Fitting a nanobody to an SMI1/KNR4 family protein

How does a binder grip a surface where acidic side chains, which favor water, lie beside oily ones, which favor burial? This site on an SMI1/KNR4 family protein from Enterobacteriaceae poses that problem to a nanobody. None of these binders has been made or assayed; structures and binding effects alike are predictions.

Target: MDKLDLINAFKKLNIPENTYSIDEVNNETLCLIMENGKWIVFYSEKGGRTDPEYFDDEESACKAFLYEVQDMLNHL

Starting nanobody: QLQLVESGGGLVQAGGSMRLSCAASRNDGIRVMGWHRQAPGKQRELVAKIVGGSPLYADSVKGRFTISRDNTKNTVYLQMNSLKVEDTAVYYCAAYDGRTREYYWGQGTQVTVSS

Numbering is sequential along each chain, without an antibody scheme. Each mutant is compared with its parent, the best design so far.

What is the expected affinity change for Gly52→Val in CDR2? A decrease. Glycine only grazes the target, whereas valine presses against target Thr19, Glu28, Thr29, Tyr43 and Met72. However, binder Lys73 loses its salt bridges to target Glu28 and Glu45, suggesting that the branched side chain fits at the expense of contacts elsewhere.

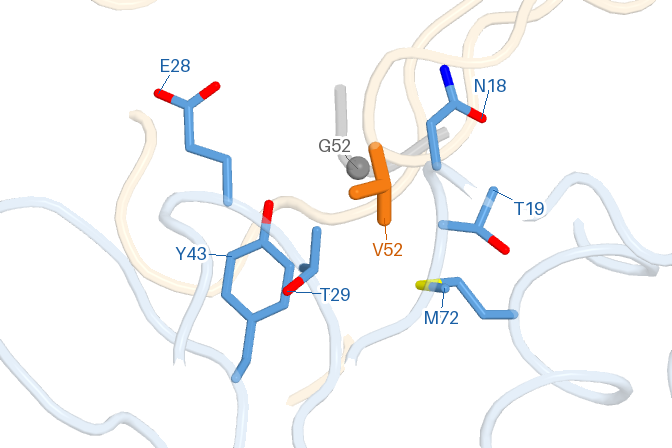
Gly52→Val, with the old residue gray, the new orange, and target residues including Thr19, Glu28, Tyr43 and Met72 blue. These views use one predicted model apiece and draw its polar contacts as dashes; the text follows the consensus of the predictions, so the two can differ.

What is the predicted binding consequence of Tyr103→Asp in CDR3? Improvement. Like tyrosine, aspartate hydrogen-bonds to target His75 and rests against His75 and Leu76. Binder Asn27 and Tyr96 each lose a hydrogen bond, so the contacts do not explain the gain. This mutant becomes the parent.

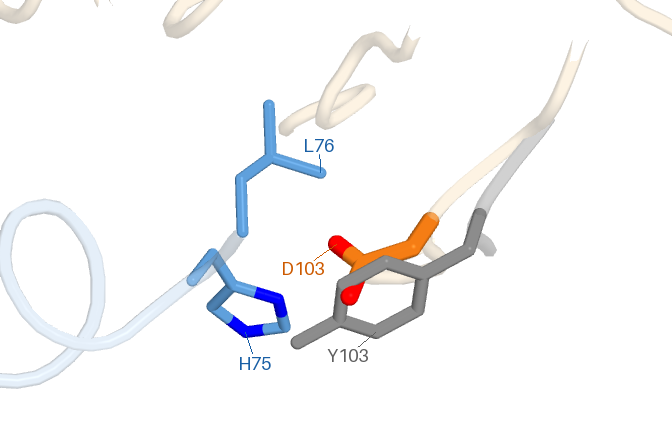
Tyr103→Asp beside target His75 and Leu76.

Can Gly52→Ala be regarded as beneficial for engaging the target? No, it is predicted to be inconsequential. The added methyl group meets target Thr19, Tyr43 and Met72 where glycine makes little contact, but extra contact alone brings no clear benefit. The parent keeps glycine.

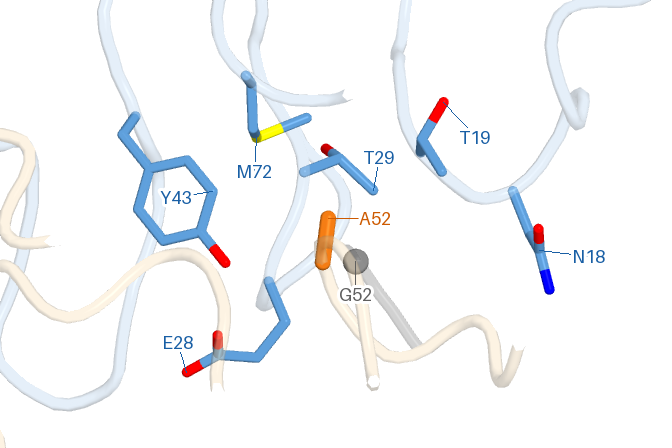
Gly52→Ala with target Thr19, Tyr43, Met72 and their neighbors.

True or false: Val51→Ile in CDR2 weakens binding? False; predicted binding barely shifts. Both side chains lie against target Thr19, Met72 and Leu73. Valine apparently covers this largely nonpolar patch well enough, and it stays.

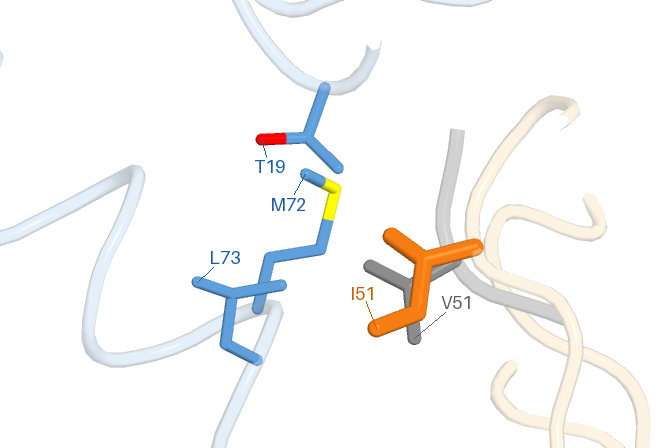
Val51→Ile beside target Thr19, Met72 and Leu73.

Is the CDR2 mutant Lys49→Gln a better or worse one to order than the parent? Worse; modelled binding drops. Lysine hydrogen-bonds to the backbone of target Leu73 and His75 and lies along Leu76, the chain's last residue. Glutamine loses those bonds, probably because a shorter, neutral side chain cannot replace an ammonium group among backbone oxygens.

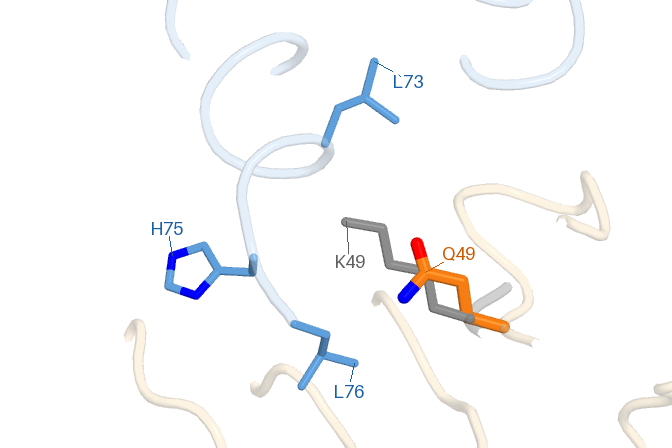
Lys49→Gln with target Leu73, His75 and Leu76.

What affinity change is expected from Lys49→Tyr together with Val51→Asp? A large decrease. The mutant cannot be placed reliably on the target, so its contacts are unknown. Removing lysine's backbone bonds and putting a charge against target Met72 and Leu73 could each be costly, but their effects cannot be separated.

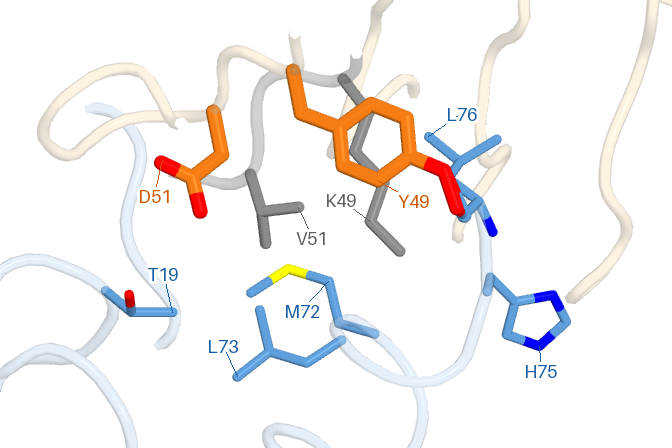
Lys49→Tyr and Val51→Asp with target Thr19, Met72, Leu73, His75 and Leu76.

Which word sums up the predicted effect of Asp28→Asn in CDR1? None. Aspartate sits near the like charge of target Glu45, while neutral asparagine just brushes Glu45 and Lys46. Any repulsion relieved seems minor, and the swap is not kept.

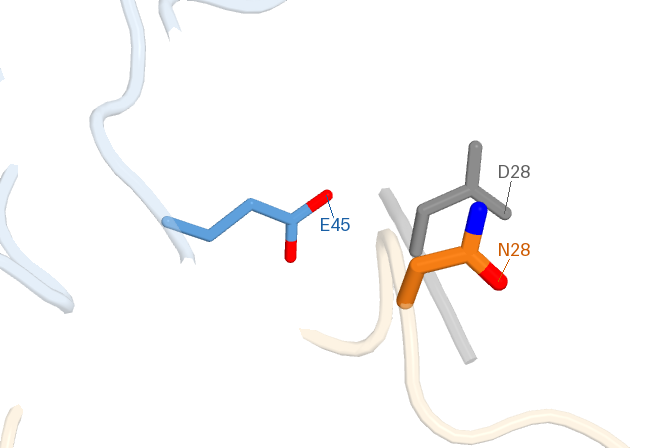
Asp28→Asn near target Glu45.

Does pairing Ala94→Ile with Arg101→Asn in CDR3 count as beneficial? No, it is predicted to be detrimental. Isoleucine keeps alanine's contact with target Leu76, though binder Val32 loses its own. Asparagine gives up arginine's salt bridges to target Glu68 and Asp71. Crowding, lost charge pairing or both may be responsible.

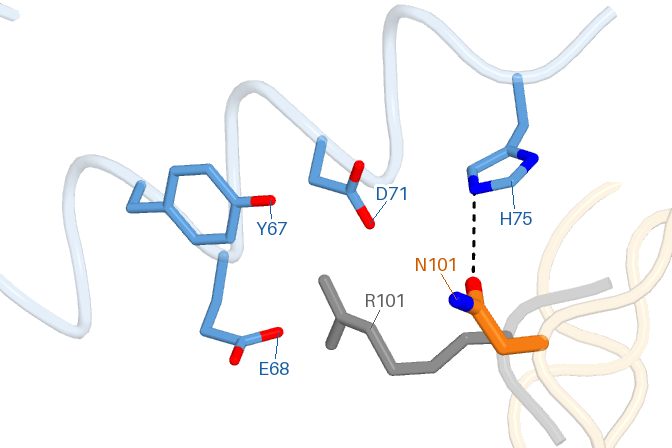
Arg101→Asn with target Tyr67, Glu68, Asp71 and His75.

True or false: Arg31→Thr in CDR1 plus Ser54→Asp in CDR2 makes a weaker binder? True, much weaker by prediction. Threonine still touches target Tyr43 and Met72 but lacks arginine's salt bridges to Asp51 and Glu68. Aspartate keeps serine's hydrogen bond to target Asn18 and adds packing around Pro16 and Thr19. Both swaps make the binder more negative, which plausibly suits this acidic site poorly.

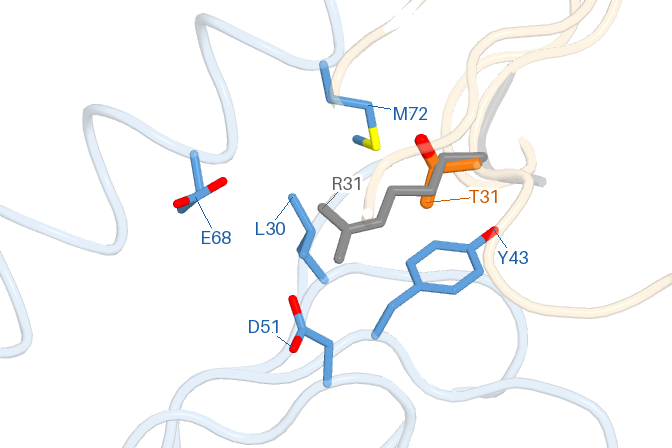
Arg31→Thr with target Tyr43, Asp51, Glu68 and Met72.

If I order Ala94→Lys, should I expect better or worse binding than the parent's? Far worse; computed binding falls sharply. Alanine sits against target Leu76, and the lysine mutant yields no dependable bound structure. A long, charged side chain is probably hard to accommodate beside that leucine.

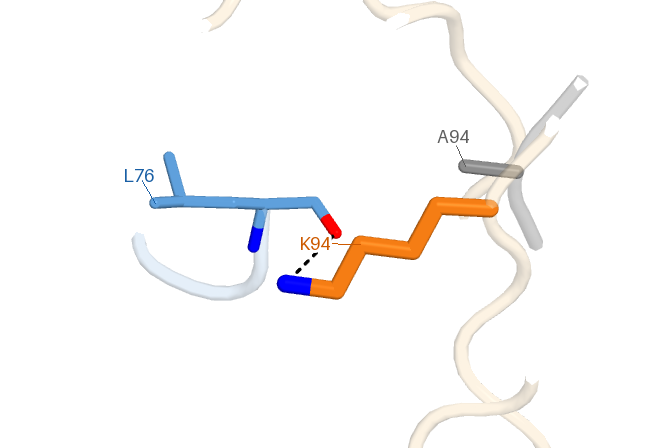
Ala94→Lys with target Leu76.

How is affinity expected to change with Gly53→Asn in CDR2? It increases. Glycine hardly reaches target Asn18, whereas asparagine settles against target Glu28, and binder Asn27 regains its hydrogen bond to target Lys46. These additions may account for the gain, and the swap is carried forward.

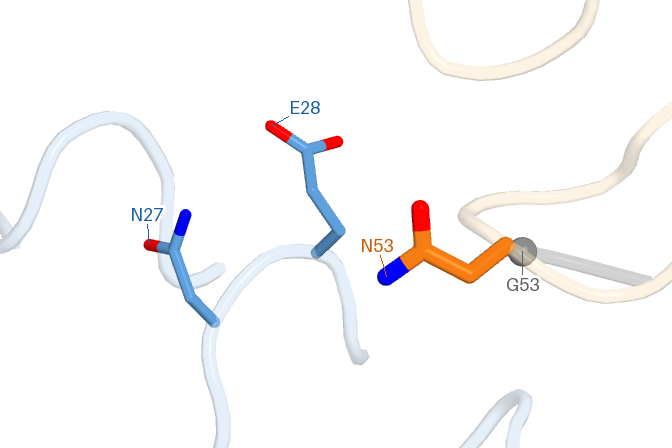
Gly53→Asn beside target Asn27 and Glu28.

What do Gly52→Ala and Ser54→Ala together bring to predicted binding? Improvement. Binder Ala52 meets target Thr19 and Met72, where glycine offered little, and binder Ala54 trades serine's hydrogen bond to target Asn18 for contact with Pro16. Between them, binder Asn53 gains hydrogen bonds to target Asn18 and the backbone of target Asn27. Since Gly52→Ala alone is neutral in an earlier parent, the benefit may come from Ala54 or from the reworked loop as a whole. Both swaps join the parent.

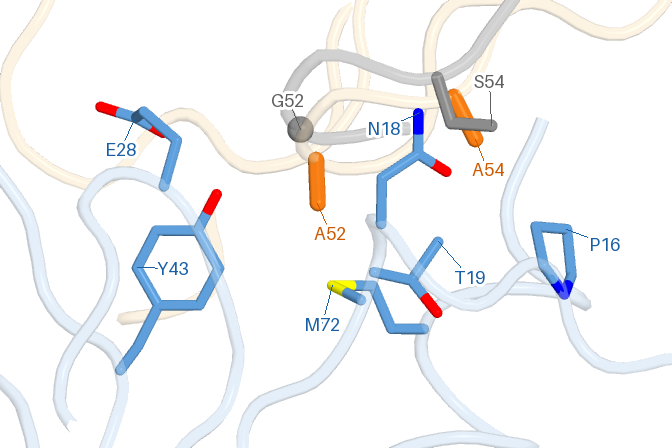
Gly52→Ala and Ser54→Ala with target Pro16, Asn18, Thr19 and Met72.

Can Lys49→Ser with Asp103→Thr be considered beneficial? No, the pair is predicted to be highly detrimental. Serine still touches target Leu76 but loses lysine's bonds to the backbone of Leu73, His75 and Leu76. Threonine loses aspartate's bond to target His75. Together they appear to loosen the hold on the target's tail.

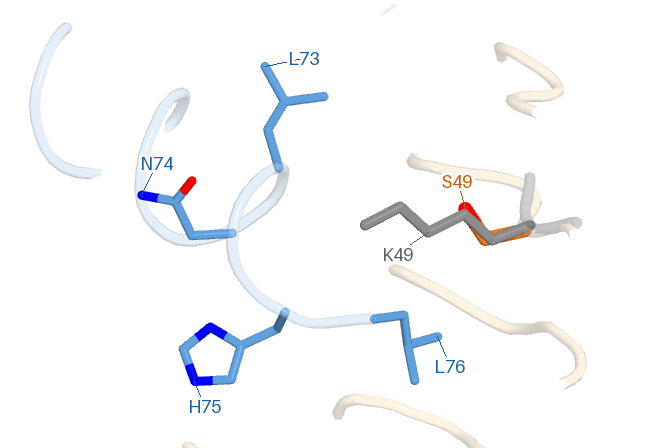
Lys49→Ser with target Leu73, Asn74, His75 and Leu76.

True or false: combining Ala52→Val and Ala94→Ser weakens binding? True, and the predicted loss is large. Valine adds contacts with target Thr29 and Tyr43, but binder Asn53 loses its bond to the backbone of target Asn27. Serine keeps alanine's contact with target Leu76 while bringing a hydroxyl to an oily neighbor. Valine's earlier cost makes it a suspect, though either swap could contribute.

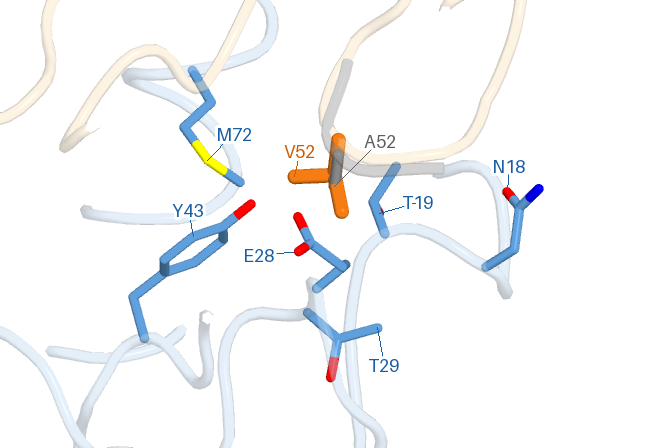
Ala52→Val with target Thr19, Thr29, Tyr43 and Met72.

Would ordering Leu56→Val in CDR2 get me a better or worse binder? Neither; it is predicted to be about the same. Leucine only skims target Pro16 and Leu73, and valine makes no lasting contact, so there seems little to lose. Leucine stays.

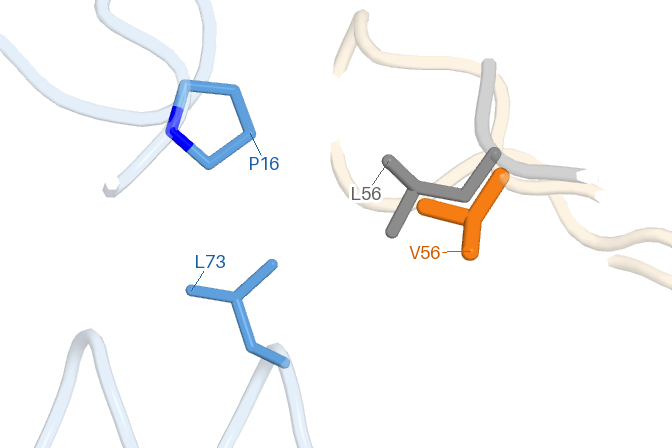
Leu56→Val with target Pro16 and Leu73.

What is the expected affinity change for Arg31→Gln with Leu56→Tyr? A decrease. Glutamine preserves packing against target Tyr43 and Met72 but loses the salt bridge to target Asp51, which binder Arg101 picks up while releasing target Asp71. Tyrosine makes fuller contact than leucine with target Pro16 and Leu73. The missing positive charge is a likely cause, although no mutant isolates it.

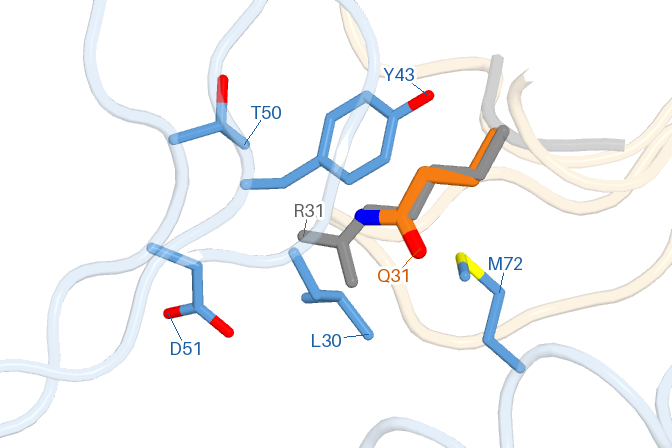
Arg31→Gln with target Tyr43, Asp51 and Met72.

The best design overall carries Gly52→Ala, Gly53→Asn, Ser54→Ala and Tyr103→Asp. It is predicted to bind far better than the starting nanobody, and its interface is modelled with confidence.

Final nanobody: QLQLVESGGGLVQAGGSMRLSCAASRNDGIRVMGWHRQAPGKQRELVAKIVANAPLYADSVKGRFTISRDNTKNTVYLQMNSLKVEDTAVYYCAAYDGRTREDYWGQGTQVTVSS

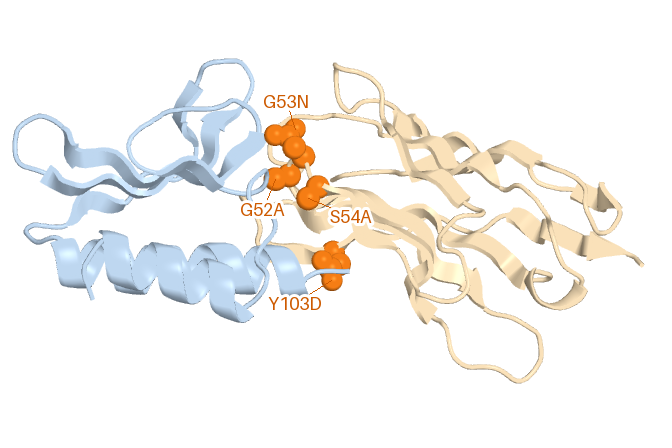
The final complex, with the target pale blue, the binder pale orange and side chains that differ from the start as orange spheres.

The predictions favor a binder that holds the target's tail, with Lys49 bonding to its backbone, a small Ala94 against target Leu76 and Asp103 bonding to target His75. In CDR2 they favor valine or isoleucine at position 51, facing target Met72 and Leu73, followed by Ala52, Asn53 and Ala54. They also favor keeping binder Arg31 and Arg101 opposite the target's acids, though that evidence comes from paired swaps. Binder positions 28 and 56 tolerate the conservative swaps tried. The changes to avoid are replacing Lys49, putting valine at 52 or lysine at 94 and, less certainly, placing aspartate at 51 or 54.